Student: Which surface of the target does this binder cover?

Tutor: It covers one long helical face of a t-SNARE coiled-coil homology domain-containing protein from Phytophthora parasitica. A stripe of leucines, valines and isoleucines runs along that face, bordered by polar and charged residues, and two helices of the 70-residue minibinder lie against it. Every structure and outcome here is a computed prediction, not a measurement.

Student: The target sequence is: MEPIRRVATRLGHSDSAPSHRLLEDGNRESYNTDRINAVEESLAELDGRLGQVNERLDRVLDGIQLLSGVVERNQETANQNTEIVSQMQAFAEQTATTINYTALALHELQQNAASV

The starting binder is: SLLAKIAKKFKEEVSKIEDKKDKIEKEAKKSGDDSEEVKKLIKKNKDQIKETKKKLKKFKAIVKAQKKKS

Backbone model:
């Protein structure tokens, strides 16, 4: 149960660390380094996700601004359409008036031709 | 409304990110993994969350204004 240290000593070099001991110390140091790197990677991932949220928010805000412009143009078009309809109504009324005057003039012509 | 649902989704995403950052911060302090680089990254996250919340507040104000007009 204890021969690892004694096996390394048996290999004849007190200065040469056994590969098993170096592996154990390297594993502990590598594990701590990996754990700290994982924390940093997790925080960097959150920064990336937050950046994506910010970009999506910017796109939505830009889109709302563009839609507001479209709504304003649509309202202006609706106002123009209302004015066109009013002009068509006025034309229809004038046409009806012209038809009435034409009918009266024809009636007068018929009366005048009969008097002769 | 659709805009209100979108604003809620953004709020939920930001809250999830903030909660995860808070959990990482607590675990790093508890485990001693709160090196100066980790502290710097946490501060960067906090500042970014603050700026994102400002944008979200602007978006929510637009949603509220739209409800009053409809």
């Amino acid at each position: 149960m204890e021969p690892i240290r004694r096996v390394a000593t048996r290999l004849g070099h007190s200065d040469s660390a056994p590969s098993h001991r170096l592996l154990e110390d390297g594993n502990r140091e590598s594990y701590n380094t990996d754990r700290i790197n994982a924390v940093e990677e997790s925080l960097a991932e959150l920064d990336g996700r937050l950046g994506q949220v910010n970009e999506r928010l910017d796109r939505v805000l830009d889109g709302i601004q563009l839609l507001s412009g479209v709504v304003e143009r649509n309202q202006e078009t609706a106002n123009q359409n209302t004015e066109i309809v009013s002009q068509m109504q006025a034309f229809a009324e004038q046409t009806a008036t012209t038809i009435n005057y034409t009918a009266l003039a024809l009636h007068e012509l018929q009366q005048n031709a009969a008097s002769v | 409304s659709l805009l209100a649902k979108i604003a809620k989704k953004f709020k939920e995403e930001v809250s999830k990110i903030e909660d995860k950052k808070d959990k990482i911060e607590k675990e790093a302090k508890k485990s001693g993994d709160d090196s100066e680089e980790v502290k710097k990254l946490i501060k960067k996250n906090k500042d970014q969350i603050k700026e994102t919340k400002k944008k979200l507040k602007k978006f929510k104000a637009i949603v509220k204004a739209q409800k009053k007009k409809s």

How are the trials compared?

Tutor: Each makes substitutions in the working design, the best binder so far. They carry forward only if the variant ranks higher.

Student: Trial 1 makes F10→L and T52→V. What do those binder residues touch?

Tutor: F10, in the first helix, rests against target V53, R56, L57 and V60. T52, in the second, touches target L50 and hydrogen-bonds to N54. The variant ranks far lower and has no reliable placement. Losing both a ring and a hydroxyl may be too much here, but neither substitution can be blamed alone.

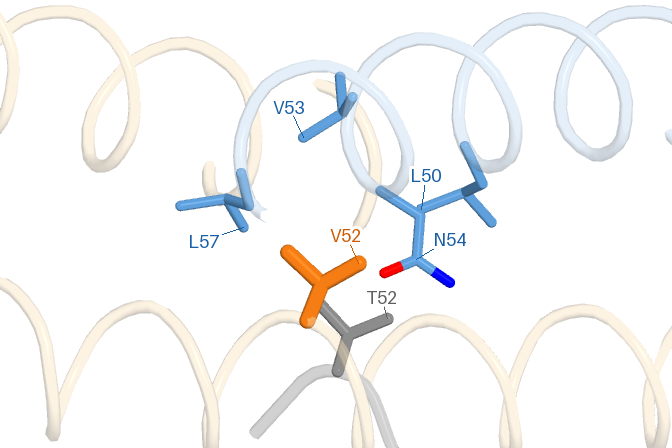
T52→V near target L50, V53, N54 and L57, with the old side chain gray, the new one orange and target residues blue. Dashes in these pictures mark polar contacts in a single prediction; the description keeps to bonds found in a majority of the models.

Student: What about S31→D with T52→H in trial 2?

Tutor: S31 grazes target R35, while T52 meets target L50 and N54. The prediction is about level. H52 keeps the hydrogen bond to target N54 and leans on L57, suggesting that another polar side chain can fill this role.

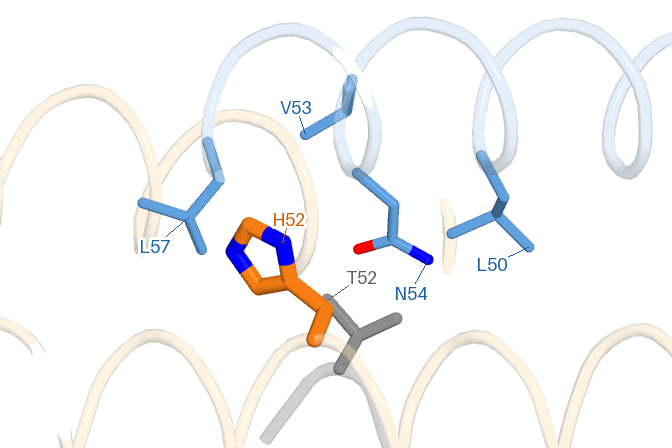
T52→H beside target L50, N54 and L57.

Student: Trial 3 changes the first helix with I17→V and I24→M.

Tutor: I17 lies against target L46, R49 and L50, and I24 against target S42 and L43. The pair is expected to hurt. Both keep their partners, and M24 adds target V39, but binder D33 loses its salt bridge to target R35 and binder T52 leaves target L50. The altered shapes may disturb the fit elsewhere.

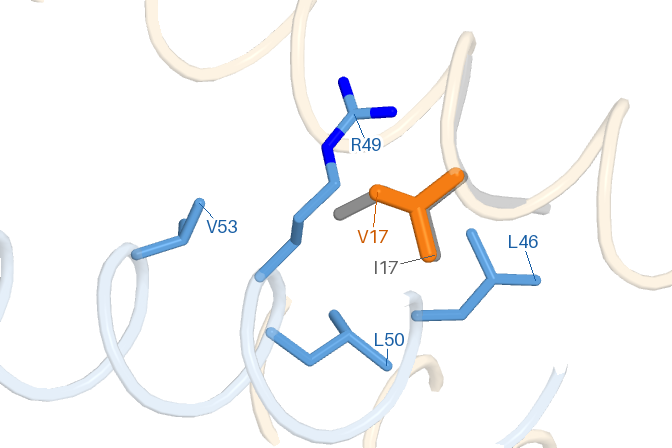
I17→V among target L46, R49 and L50.

Student: And trial 4, with E37→I, N45→Q and L56→K?

Tutor: All three sit in the second helix and make light contact: E37 with target E40, N45 with target L43, L46, D47 and L50, and L56 with target L57. The variant comes out far behind in the prediction, without a dependable pose. A new charge beside the hydrophobic stripe could contribute, though no contacts confirm it.

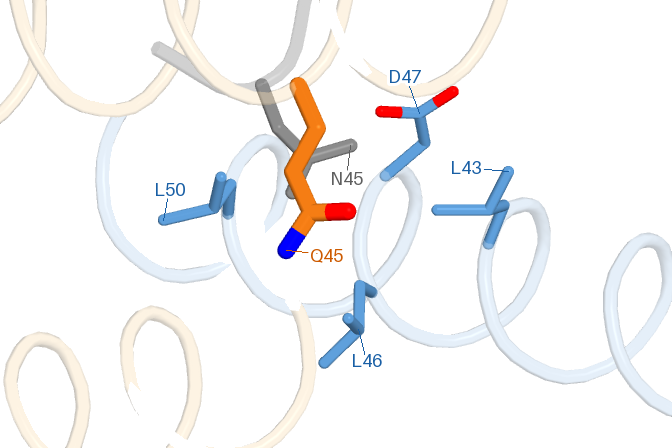
N45→Q near target L43, L46, D47 and L50.

Student: Trial 5 pairs Q48→A with K55→H.

Tutor: Q48 covers target L50. K55 hydrogen-bonds to target N54, lies along L57 and forms a salt bridge with D58. These substitutions are expected to hurt greatly, and the binder's placement becomes uncertain. Alanine offers less surface, and the shorter, mostly neutral histidine probably cannot reproduce lysine's interactions.

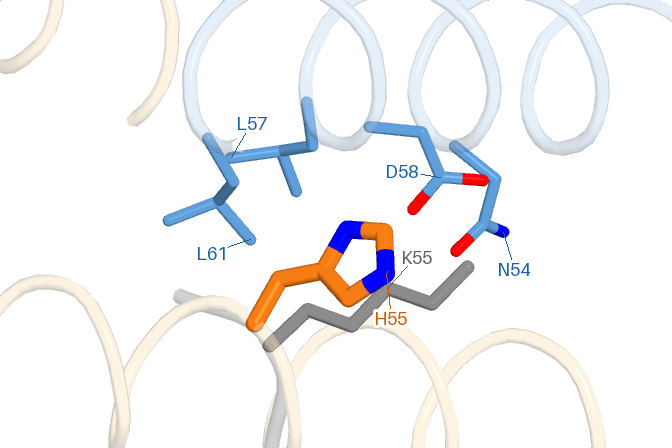
K55→H laid onto the earlier pose, beside target N54, L57 and D58.

Student: What happens with D33→Y and S35→T in trial 6?

Tutor: Both lie in the binder's loop. D33 touches target R35 and I36, forming a salt bridge with the arginine, and S35 brushes target E40. This variant ranks higher and becomes the working design. Y33 keeps both partners without the salt bridge, and T35 settles against target I36. Better cover for that hydrophobic residue may outweigh the lost charge pair, though the credit cannot be divided.

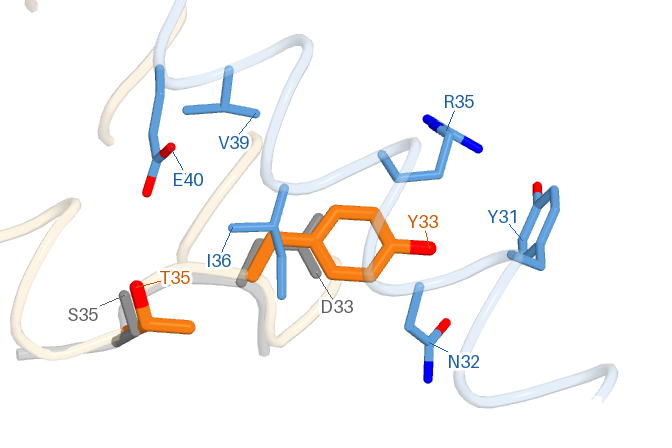
D33→Y and S35→T around target R35, I36, V39 and E40.

Student: Trial 7 brings V38→A, K55→R and I62→P.

Tutor: V38 meets target V39, K55 holds target N54, L57 and D58, and I62 meets target I64. The result ranks far lower. R55 preserves the lysine's interactions, but A38 only skims the target and P62 has no stable contact. Lost packing and proline's tendency to break helices are the likely costs.

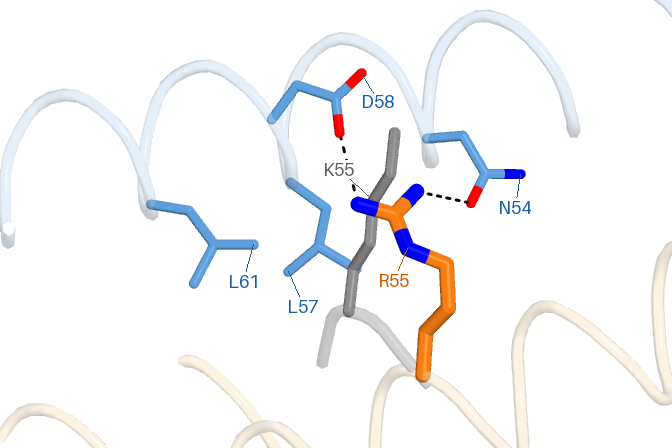
K55→R beside target N54, L57 and D58.

Student: How does trial 8 fare, with Y33→L, E37→K and N45→L?

Tutor: Y33 rests on target R35 and I36, E37 grazes target E40, and N45 at this stage hydrogen-bonds to target D47. The variant comes out ahead in the prediction, so all three join the working design. L33 keeps the tyrosine's partners, K37 forms a salt bridge with target E40, and L45 covers target L46. Binder S31 also gains a hydrogen bond to target R35, while binder Q48 eases off target L50. Complementary charge and added hydrophobic packing plausibly both contribute.

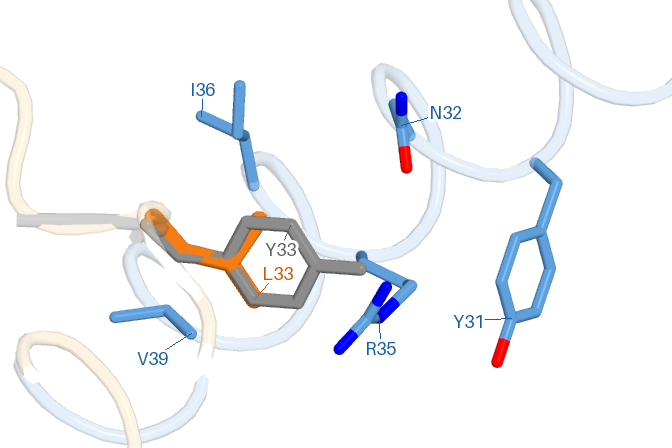
Y33→L near target N32, R35, I36 and V39.

Student: Trial 9 tries I24→E, L33→I and L41→V.

Tutor: I24 contacts target S42 and L43, L33 target R35 and I36, and L41 target E40 and L43. Together they are expected to hurt badly, and no trustworthy pose emerges. Putting a charge beside target L43 while shortening another of its partners may be responsible, as may the changed branching in the loop.

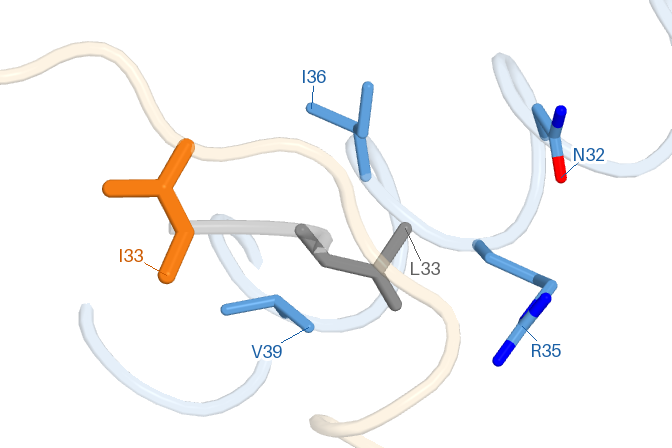
L33→I laid onto the earlier pose, near target R35, I36 and V39.

Student: What of T52→V and K58→R in trial 10?

Tutor: T52 touches target L50 and hydrogen-bonds to N54, while K58 has no lasting contact. The ranking is essentially unchanged. V52 still touches both partners, R58 stays free, and binder L45 adds target L50. The hydroxyl seems dispensable in this design, perhaps because valine preserves threonine's shape.

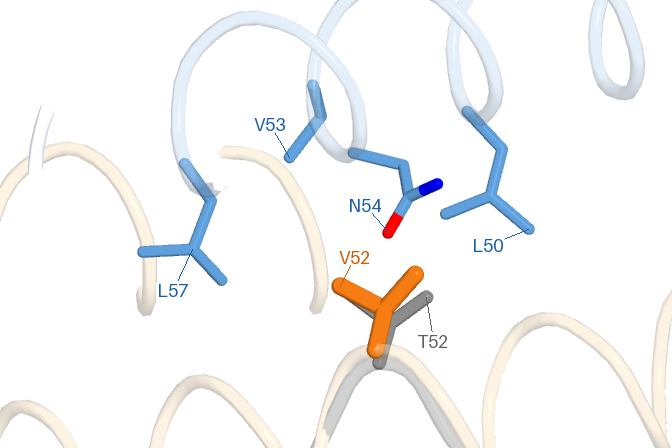
T52→V beside target L50, V53 and N54.

Student: Trial 11 combines K44→E and F59→L.

Tutor: K44 now only brushes target D47, whereas F59 spans target L57, V60, L61 and I64. This one comes out behind in the prediction. The binder sits differently, with L59 against target L43 and E44 lacking a steady partner. Repulsion from target D47 could play a part, but these substitutions are not separated.

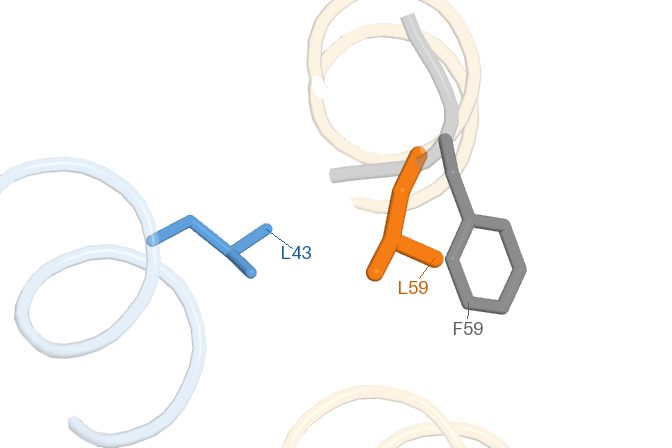
F59→L with the binders overlaid, near target L43.

Student: And F10→Y, I17→Q and K44→R in trial 12?

Tutor: F10 covers target V53, R56, L57 and V60, I17 covers target L46, R49 and L50, and K44 skims target D47. The variant ranks lower. Y10 loses target V53 and V60, and Q17 loses target L46. R44 gains a salt bridge to target D47, but binder E13 loses one to target R49. More polar side chains probably suit the stripe less well.

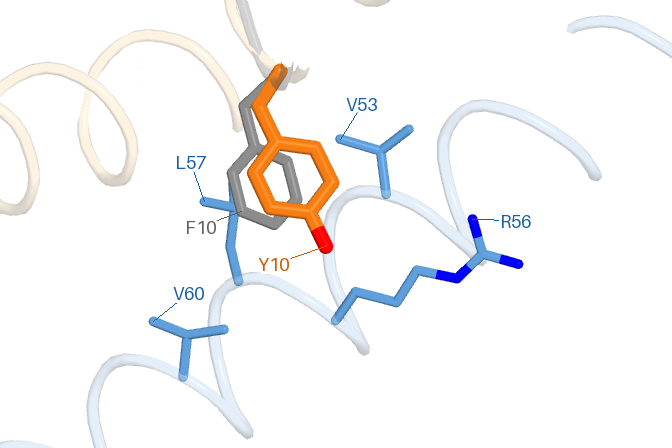
F10→Y among target V53, R56, L57 and V60.

Student: Trial 13 puts F10→L together with L41→F.

Tutor: F10 has those same partners, and L41 lies against target E40 and L43. The prediction puts this about even with the working design. L10 no longer reaches target V60, while F41 touches target L43, A44 and D47, and binder L33 and L45 pick up contacts. Gains there may offset losses elsewhere, so leucine at binder position 10 can be tolerated.

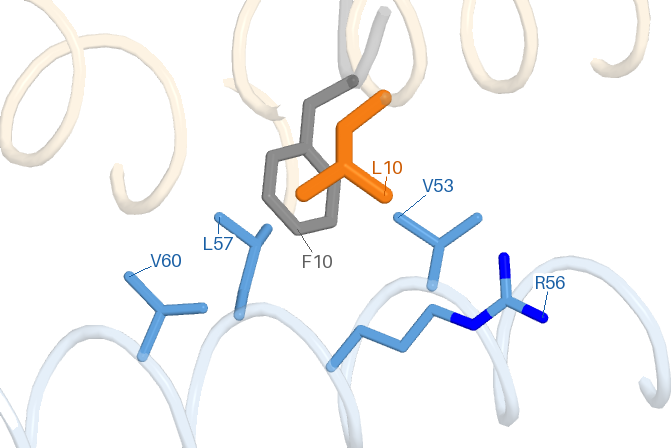
F10→L near target V53, R56, L57 and V60.

Student: What do L33→I and K55→I do in trial 14?

Tutor: L33 sits on target R35 and I36, and K55 engages target N54, L57 and D58. The pair falls far behind in the prediction. The binder relocates, leaving I33 without a stable partner and I55 against distant target I99. Losing the lysine's polar links, reshaping the loop, or both may unsettle the original alignment.

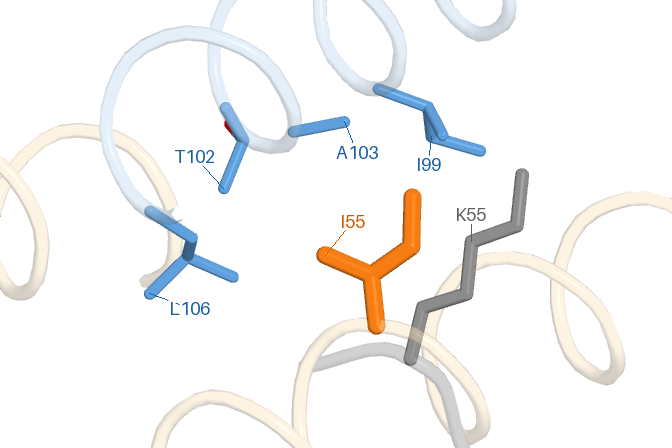
K55→I with the binders overlaid, near target I99, T102, A103 and L106.

Student: Trial 15 has F10→Y, V38→D and F59→M.

Tutor: F10 and F59 together cover the target from V53 to I64, and V38 meets target V39. The combination is expected to hurt. Y10 loses target V60, which becomes M59's only partner. D38 trades target V39 for L43 and sits close to the negative E40. Thinner packing and charge repulsion are both plausible causes.

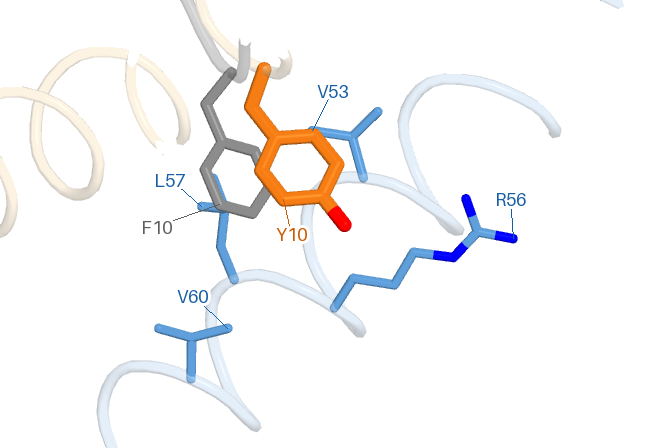
F10→Y beside target V53, R56, L57 and V60.

Student: How about trial 16, with F10→A, E13→N and V14→I?

Tutor: All three touch target V53, V14 only faintly. F10 also reaches target R56, L57 and V60, and E13 forms a salt bridge with target R49. The variant ranks lower. A10 retains only target L57, and although N13 and I14 rest on target V53, the salt bridge is gone. The larger I14 apparently cannot make up for the missing ring and charge.

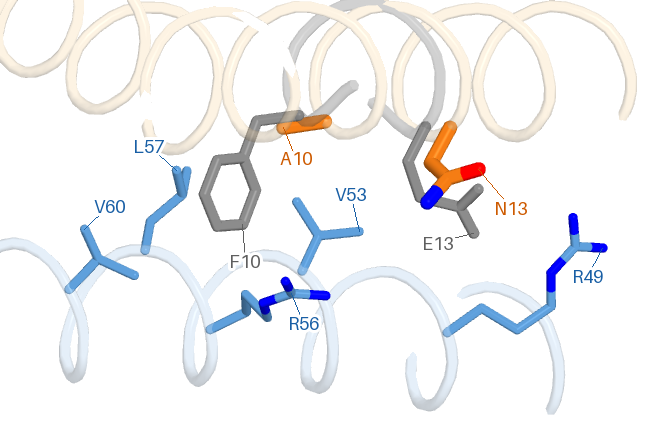
F10→A and E13→N near target R49, V53, R56 and L57.

Student: Trial 17 makes T35→Y and F59→L.

Tutor: T35 touches target I36, and F59 target L57, V60, L61 and I64. This is expected neither to help nor to hurt. Y35 stays on target I36, L59 loses only target I64, and binder K58 picks up target L61. Leucine can evidently serve here, which casts more suspicion on K44→E in trial 11 without isolating it.

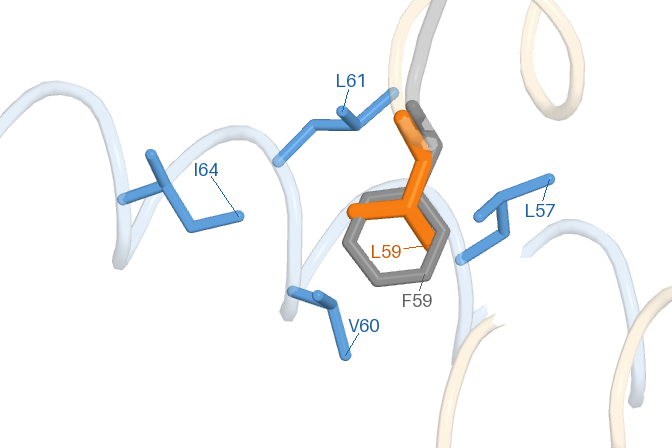
F59→L among target L57, V60, L61 and I64.

Student: What about K16→M and L56→T in trial 18?

Tutor: K16 grazes target R49, and L56 grazes target L57. The variant ranks about the same. M16 remains peripheral, T56 takes over contact with target L57 from binder K55, and binder E13 switches its salt bridge from target R49 to R56. These exchanges seem to cancel.

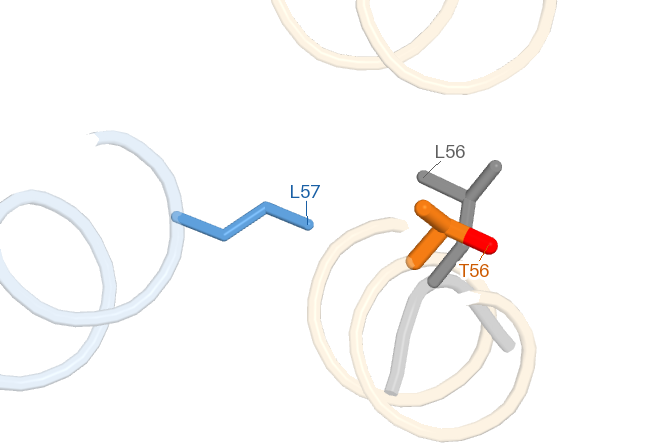
L56→T beside target L57.

Student: Trial 19 combines L33→I, L45→R and Q48→E.

Tutor: L33 rests on target R35 and I36, L45 covers target L46, and Q48 brushes target D47 and L50. The result ranks far lower. The binder adopts another pose, where R45 just reaches target L57 and neither I33 nor E48 holds a contact. New charges along the stripe may be the trouble. However, every variant carrying L33→I falls far behind, so it is also suspect, though never tested alone.

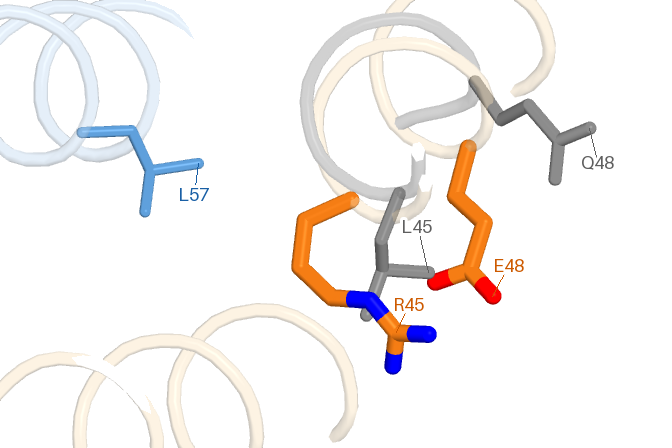
L45→R and Q48→E with the binders overlaid, near target L57.

Student: Which design ranks highest overall?

Tutor: The working design from trial 8, which differs from the start by D33→L, S35→T, E37→K and N45→L. It ranks higher than the starting binder, and its predicted interface is moderately confident. Its sequence is: SLLAKIAKKFKEEVSKIEDKKDKIEKEAKKSGLDTEKVKKLIKKLKDQIKETKKKLKKFKAIVKAQKKKS

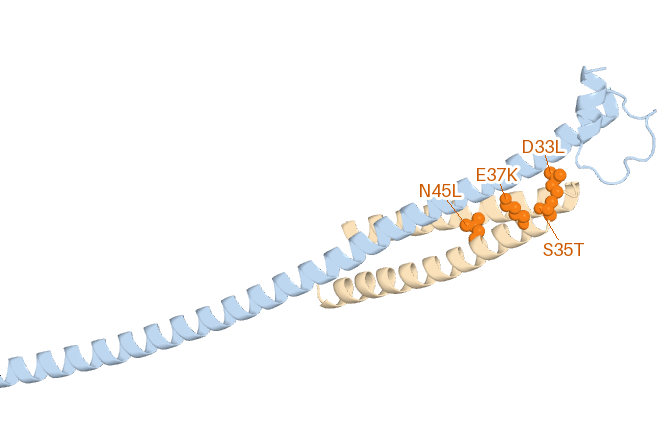
The whole final complex, with the target pale blue, the binder pale orange and side chains that differ from the start as orange spheres.

Student: So what does this target want from a binder?

Tutor: The predictions favor continuous hydrophobic cover of the target's stripe from I36 to I64. Binder L33 and T35 cover one end, I17, I24, V38, L41, I42, L45 and I49 the middle, and F10, F59 and I62 the other end. Leucine can stand in for either phenylalanine in some combinations, and binder position 52 accepts threonine, valine or histidine. Along the edges, the favored design pairs opposite charges: binder E13 with target R49, binder K37 with target E40, and binder K55 with target D58.

Because the substitutions come in groups, each warning is an inference. Still, the predictions favor keeping charged or polar side chains out of binder positions 17, 24, 38 and 45, and keeping new acids away from target E40 and D47. They also favor a long, positive side chain at binder position 55, and avoiding alanine or tyrosine at 10, isoleucine at 33 and proline in the second helix.